The binder, a nanobody, covers a patch of helices and adjoining loops on the core-binding domain of Corynebacterium glutamicum tyrosine recombinase XerD. Two alanines and a tryptophan lie there among charged side chains.

Target: MKARVLAKTWLTHLAVERGLSANTLSNYRRDVERYCDWLEAAGLDDIRDITTAHVESYVKDLRRGIDGQQALSASSAGRALIVARGLHKFAL

Starting binder: EVQLLESGGGEVQPGGSLRLSCAASGHTISRHATSWYRQAPGKQREWVSTIYILGKTKYAESVKGRFTISRDNAKNTLYLQMSSLRAEDTAVYYCAKHKPYGHGVERPEAYDYWGQGTLVTVKP

The two are predicted to dock like this:
């Protein structure tokens, strides 16, 4: 299953089934789309192929900053990790 | 300013080898997917190979087993080692930097910067 397809389904689930606020959903969408963009640049497509080590590499890149983007603080990177883990949990 | 400069092209006999280089400046090559494309006279630009940010590689079927993409992060340089060259490999070879938000690697529109190209001619 492609991670970006699953992310769209997850956001719909959060909106409809969990009743999250518009602001919370906007934050989740930003974080999960950033994760999916990174996965594509890493050559990772299927959710089943993504390991803990891959997610750790993602967080490391967020803390370093990607060319043209500002490095995330420890707290912001921590929130991004929570969202990535939430997507994987939804995929189970 | 992102710049990509290819070199290493030239004339070679069938079955021969060449190593192409793409020197990058204005960005860190290991933080983006980077690809080789080629364009033969009268044909559309064709995807050849990609190296992803974590080092995974992917190849067009026509070059699998003959071409190897690699990079040297300390030199900020992309390479294409070509072997067992054939007449149909004659083309201008381009390196290209994937957009931060691009989708897919085999679509030229997913790339925001291109080199000027280096000519590879495989003699008949």
């Amino acid at each position: 299953m492609k991670a970006r397809v699953l992310a769209k389904t997850w956001l719909t689930h959060l909106a409809v089934e969990r009743g999250l606020s518009a602001n919370t959903l906007s934050n989740y969408r930003r974080d999960v789309e950033r994760y999916c963009d990174w996965l594509e640049a890493a050559g990772l497509d299927d959710i089943r192929d993504i390991t803990t080590a891959h997610v750790e590499s993602y967080v490391k890149d967020l803390r370093r900053g990607i060319d043209g983007q500002q490095a995330l603080s420890a707290s912001s990177a921590g929130r991004a990790l929570i969202v990535a883990r939430g997507l994987h949990k939804f995929a189970l | 300013e992102v710049q990509l400069l290819e070199s290493g092209g030239g004339e070679v006999q069938p079955g021969g080898s060449l190593r192409l280089s793409c020197a990058a400046s204005g960005h860190t090559i290991s933080r983006h997917a980077t690809s080789w494309y080629r364009q033969a006279p009268g044909k559309q630009r064709e995807w050849v190979s990609t190296i992803y940010i974590l080092g995974k590689t992917k190849y067009a079927e026509s070059v699998k087993g003959r071409f190897t993409i690699s990079r040297d992060n300390a030199k900020n340089t992309l390479y294409l080692q070509m072997s067992s060259l054939r007449a149909e490999d004659t083309a201008v070879y381009y390196c290209a930097k994937h957009k931060p938000y691009g989708h897919g690697v085999e679509r030229p529109e997913a790339y925001d910067y291109w080199g000027q190209g280096t000519l590879v001619t495989v003699k008949p």

All structures and binding changes here are computational predictions, not experimental observations. Numbering runs sequentially along each chain rather than by an antibody scheme, and every edit is to the binder.

## Variant 1

Is R31→A with Y52→H affinity-enhancing, affinity-reducing or neutral?

Result: Strongly affinity-reducing, as predicted. In CDR1, R31 hydrogen-bonds to the backbone of target G65; in CDR2, Y52 covers target A41, A42 and G43. The variant cannot be placed reliably, so neither edit can be singled out. The start remains the current lead.

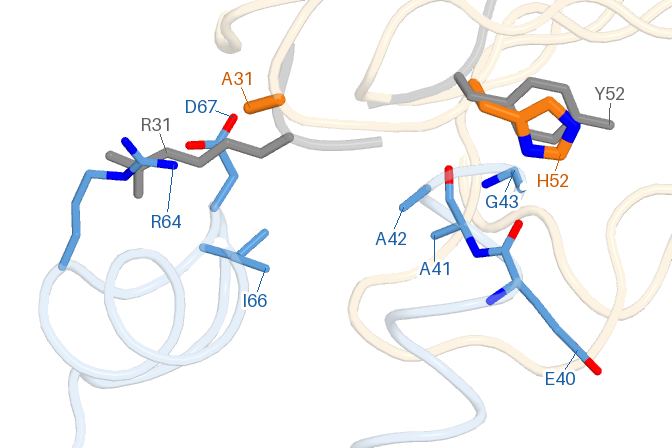
R31→A and Y52→H near target A41, A42 and R64, with old side chains gray, new ones orange and target residues blue. Only one of the repeated predictions is pictured each time, with dashes for its possible hydrogen bonds; the description keeps to bonds found in a majority of the models.

## Variant 2

Is binding enhanced by P100→R with H103→R, both in CDR3?

Result: Yes, predicted binding is greatly enhanced. P100 only grazes target D37, whereas R100 hydrogen-bonds to target Q69. Position 103 loses its hydrogen bond to target E40 but stays against target R4, despite now sharing its charge. Binder R31 gains a salt bridge to target D61. Added positive charge may suit this largely acidic patch, and both edits carry forward.

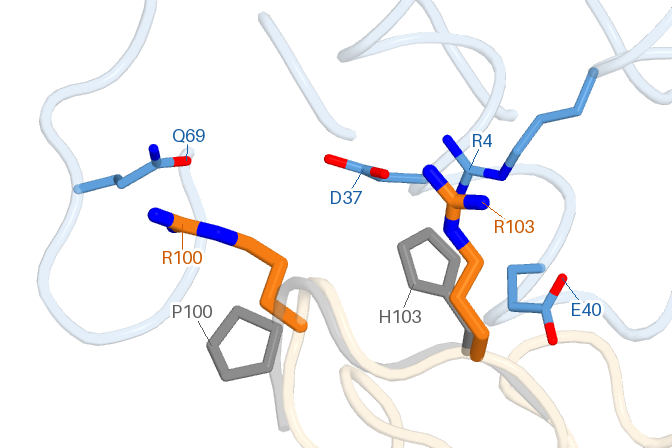
P100→R and H103→R near target R4, D37, E40 and Q69.

## Variant 3

Does I53→L with R100→L strengthen binding?

Result: No, modelled binding gets weaker. In CDR2, L53 preserves isoleucine's contacts with target W38, A41 and A42. L100 trades the hydrogen bond to target Q69 for packing against W38 and I66. Losing arginine's polar tip may be the cost, though altered branching at 53 could also matter.

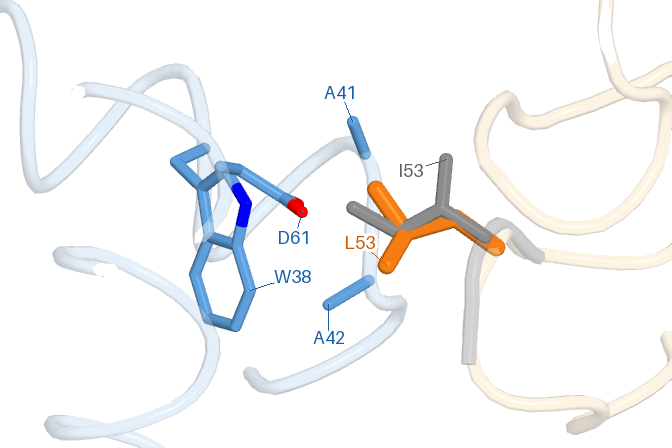
I53→L near target W38, A41 and A42.

## Variant 4

Is H27→G with Y101→F worse at binding than the current lead?

Result: Yes, it is predicted to be worse. F101 nestles against target D37, W38 and I66, where tyrosine only brushes D37. However, G27 gives up histidine's contact with target D67, and binder T28 and R31 lose their bonds to target D67 and D61. These CDR1 losses may outweigh the new packing.

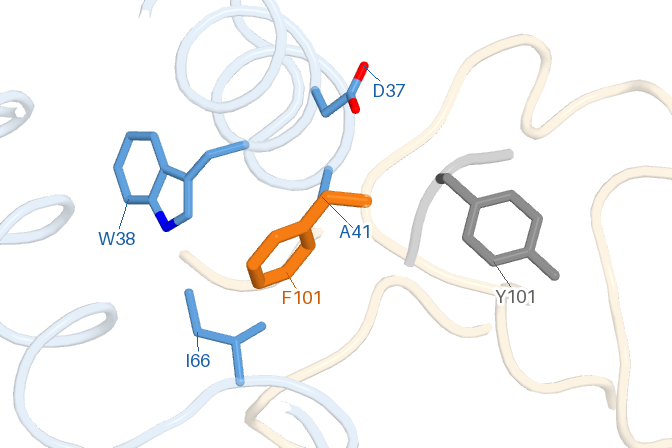
Y101→F near target D37, W38 and I66, with the old binder overlaid on the new pose.

## Variant 5

How does Y52→F with G102→H rate as a modification?

Result: Most likely harmful to predicted binding. F52 keeps tyrosine's contacts with target A41 through G43 and adds E40, while position 102 hardly reaches the target either way. The contacts do not explain the decline.

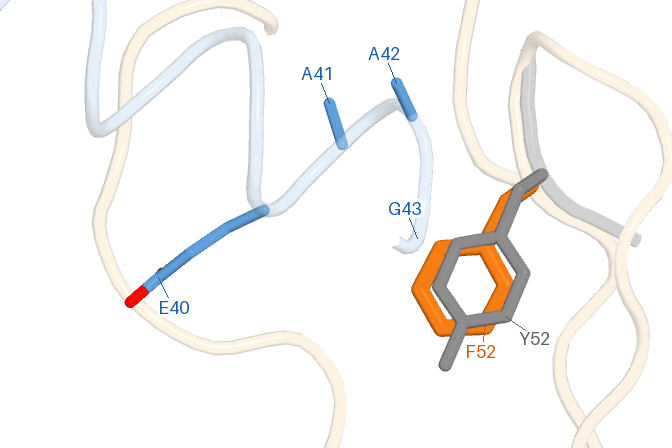
Y52→F near target E40 through G43.

## Variant 6

How should Y52→F with Y101→G be classified for affinity?

Result: Affinity-enhancing in the model. F52 covers target A41 through G43 as tyrosine does, and position 101 still just skims target D37. Binder R100 shifts from target Q69 onto D37 and A41, while binder H32 gains a hydrogen bond to target D67. Glycine's flexibility may help CDR3 settle. Both edits join the current lead.

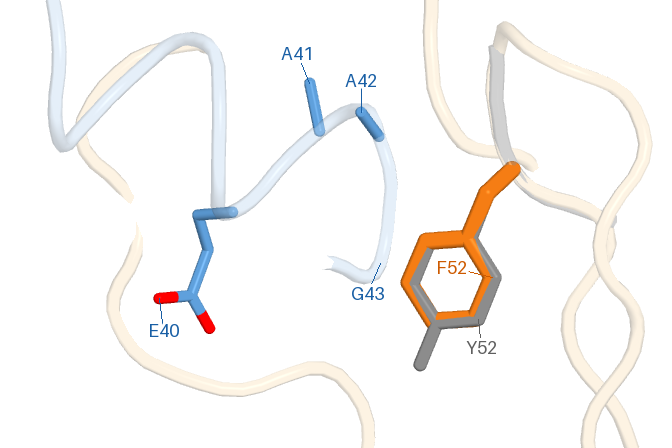
Y52→F beside target E40, A41, A42 and G43.

## Variant 7

Is binding enhanced by A33→F with R100→Y?

Result: No, computed binding is diminished. In CDR1, F33 presses on target E40 and A41, where alanine scarcely reaches A41. Y100 hydrogen-bonds to the backbone of target R34 and W38 but lacks the salt bridge R100 makes with target D61. The new contacts may not repay that lost charge pair.

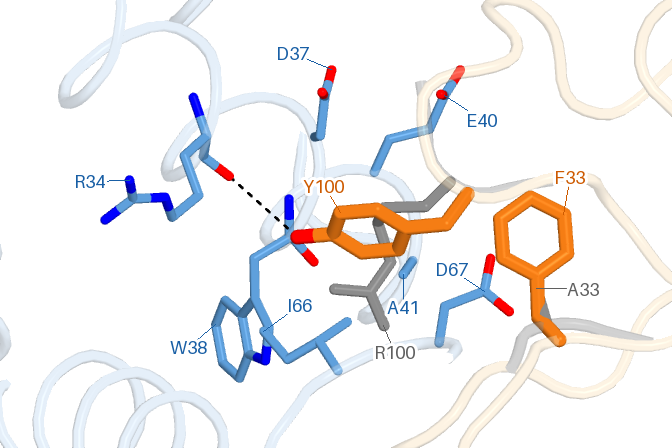
A33→F and R100→Y near target R34, W38, E40 and A41.

## Variant 8

Does F52→L with G104→T strengthen binding?

Result: No, predicted binding gets far weaker. In the current lead, F52 lies over target A41 through G43, and the G104 backbone hydrogen-bonds to target E40. Leucine lacks a flat ring and threonine restricts the backbone, but without a dependable model of this complex, either explanation is tentative.

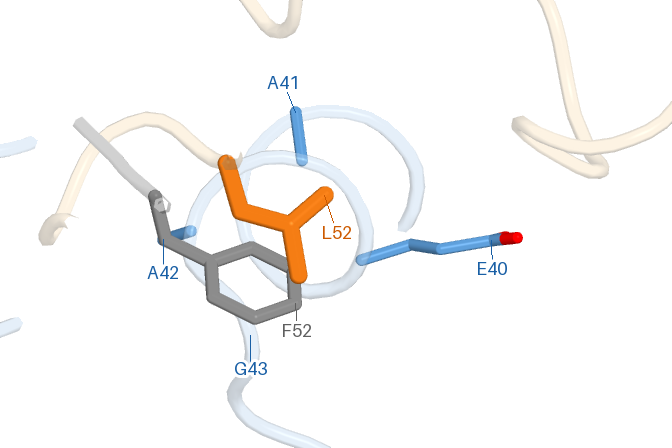
F52→L near target E40 through G43.

## Variant 9

Is H27→Y with H32→I worse at binding than the current lead?

Result: Yes, the model finds it worse. Position 27 stays at the fringe of target D67. H32 rests on target I66 and hydrogen-bonds to D67, whereas I32 merely packs against D67. A nonpolar side chain is probably a poorer partner for that carboxylate.

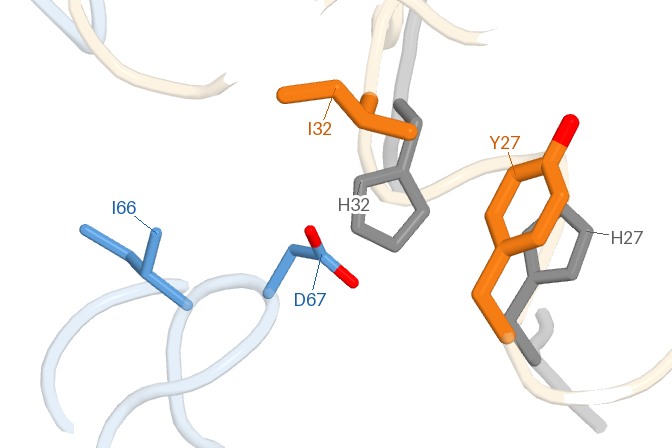
H27→Y and H32→I near target I66 and D67.

## Variant 10

How does R31→S with L54→A rate?

Result: Most likely very harmful to modelled binding. Serine cannot reproduce R31's salt bridge to target D61, and alanine offers less surface than L54 to target W38 and A42. Either loss could matter, and the variant has no trustworthy placement to inspect.

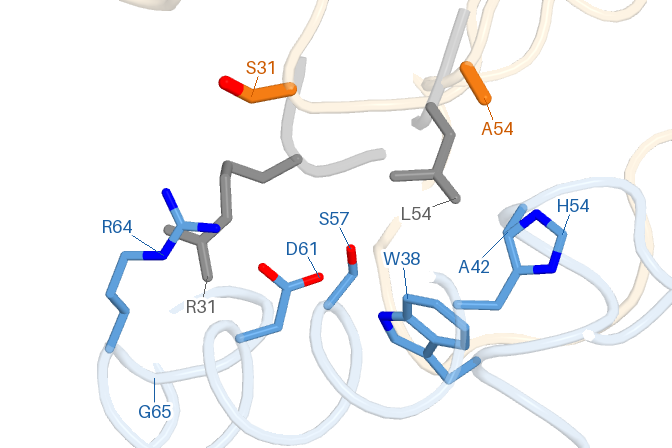
R31→S and L54→A near target W38, A42, D61 and R64.

## Variant 11

Is L54→Y with R103→Y affinity-enhancing, affinity-reducing or neutral?

Result: Sharply affinity-reducing, by computation. Y54 retains leucine's contacts with target W38 and A42 and adds a hydrogen bond to D61. Y103 leaves target R4 and only brushes E40. That lost packing, or extra bulk at 54, may be responsible.

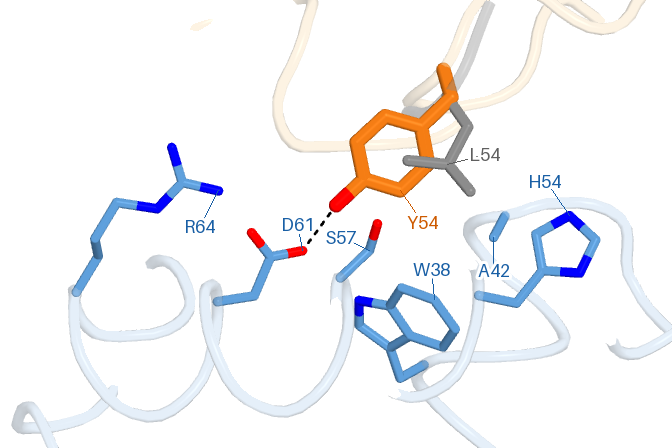
L54→Y near target W38, A42 and D61.

## Variant 12

Is binding enhanced by A33→V with R100→N?

Result: No, expected binding is diminished. V33 meets target A41 more fully than alanine, but N100 holds no lasting contact, forfeiting arginine's packing and its salt bridge to target D61. Asparagine is uncharged and probably too short.

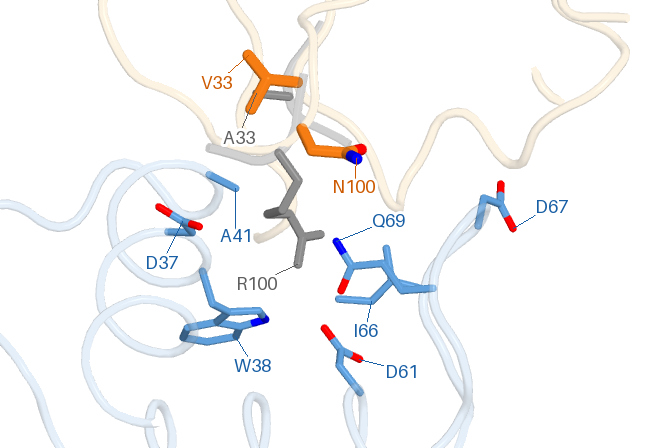
A33→V and R100→N near target D37, A41, D61 and I66.

## Variant 13

Does H27→Q with R31→F strengthen binding?

Result: No, predicted binding stays about the same. F31 loses arginine's bonds to target D61 and G65 but lies against R64 without charge repulsion. Both new side chains also pack against target D67. Gains and losses may cancel, and neither edit is kept.

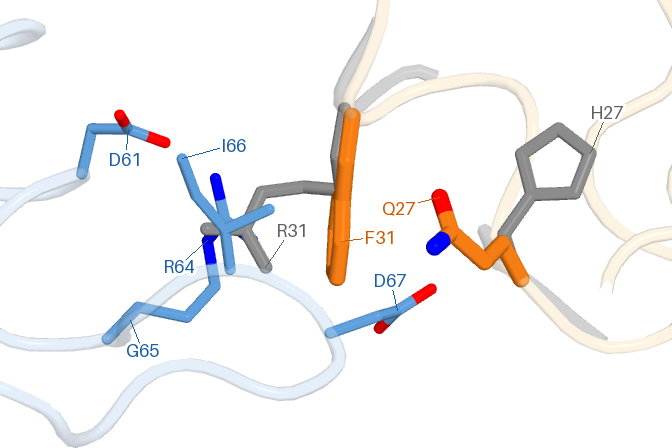
H27→Q and R31→F near target D61, R64 and D67.

## Variant 14

Is G101→R with G104→Y worse at binding than the current lead?

Result: Yes, it is computed to be worse. R101, like glycine, hardly meets target D37. Y104 loses the backbone hydrogen bond to target E40, and binder R100 lifts off target D37 and A41. Replacing these glycines may reshape CDR3.

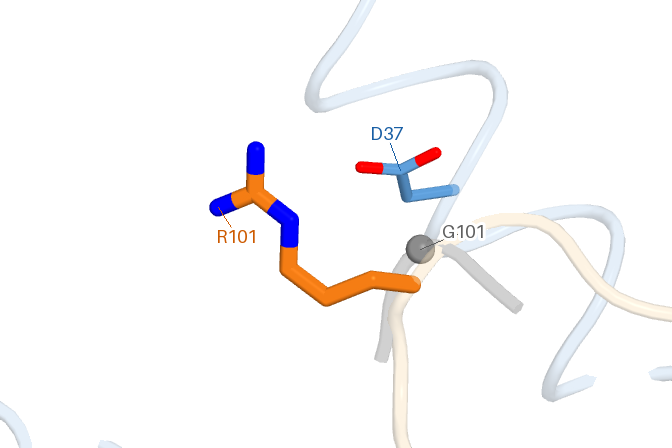
G101→R near target D37.

## Variant 15

How does G102→H with G104→Y rate?

Result: Most likely neutral for predicted binding. Position 102 still only skirts target E40, and this time Y104 keeps the backbone hydrogen bond to it. Glycine thus seems dispensable at 104 when that bond survives. The current lead stands.

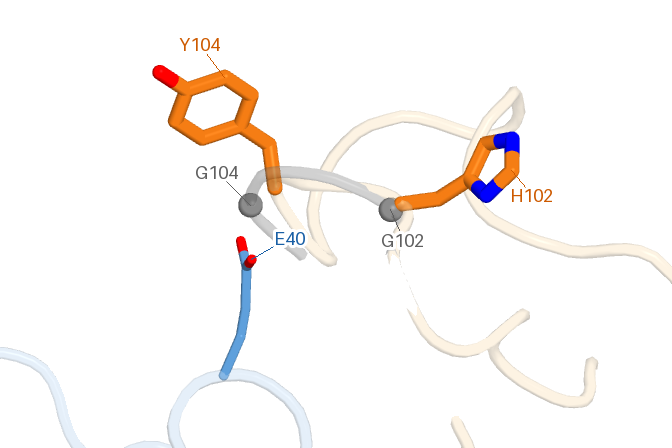
G102→H and G104→Y near target E40.

## Variant 16

How should K56→Y with G101→H be classified for affinity?

Result: Affinity-reducing, the model predicts. In CDR2, Y56 contacts target G43 and L44 but loses lysine's hydrogen bond to the G43 backbone. H101 gains one to target D37, yet binder R100 leaves target D37 and A41, and binder I53 leaves target W38. As in variant 14, a side chain at 101 may displace its neighbor.

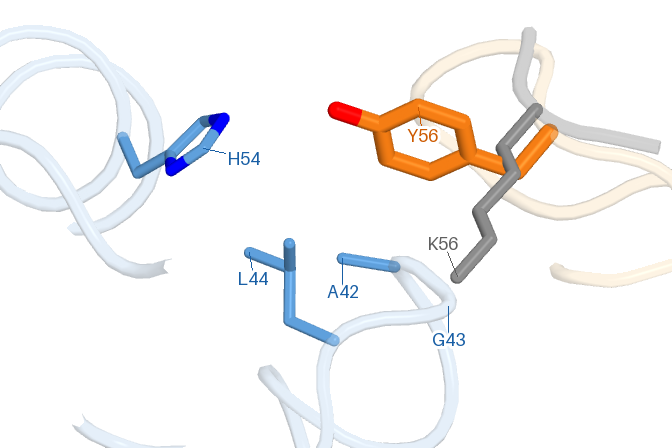
K56→Y near target G43 and L44.

## What this target wants

The best design is variant 6, carrying Y52→F, P100→R, Y101→G and H103→R. It is predicted to bind far better than the start, with moderate confidence in its interface.

Final binder: EVQLLESGGGEVQPGGSLRLSCAASGHTISRHATSWYRQAPGKQREWVSTIFILGKTKYAESVKGRFTISRDNAKNTLYLQMSSLRAEDTAVYYCAKHKRGGRGVERPEAYDYWGQGTLVTVKP

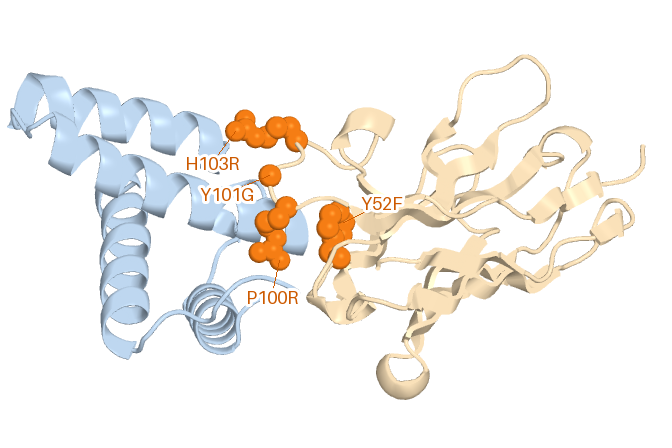
The final complex, with the target pale blue, the binder pale orange and side chains that differ from the start as orange spheres.

The predictions favor a hydrophobic CDR2 over target W38 and A41 through G43: an aromatic ring at 52, isoleucine at 53 and leucine at 54, with K56 bonding to the target backbone. In CDR3, they favor arginine at 100 reaching target D61, glycine at 101, arginine at 103, and a backbone at 104 that can bond to target E40. In CDR1, they favor a hydrogen-bonding residue at 32 for target D67 and a large side chain at 31, where phenylalanine is tolerated alongside Q27.

Because the edits come in pairs, these individual preferences are inferences. The predictions weigh against shrinking 31, resizing 54, removing the ring at 52, and trading polar bonds at 32, 56 or 100 for other contacts.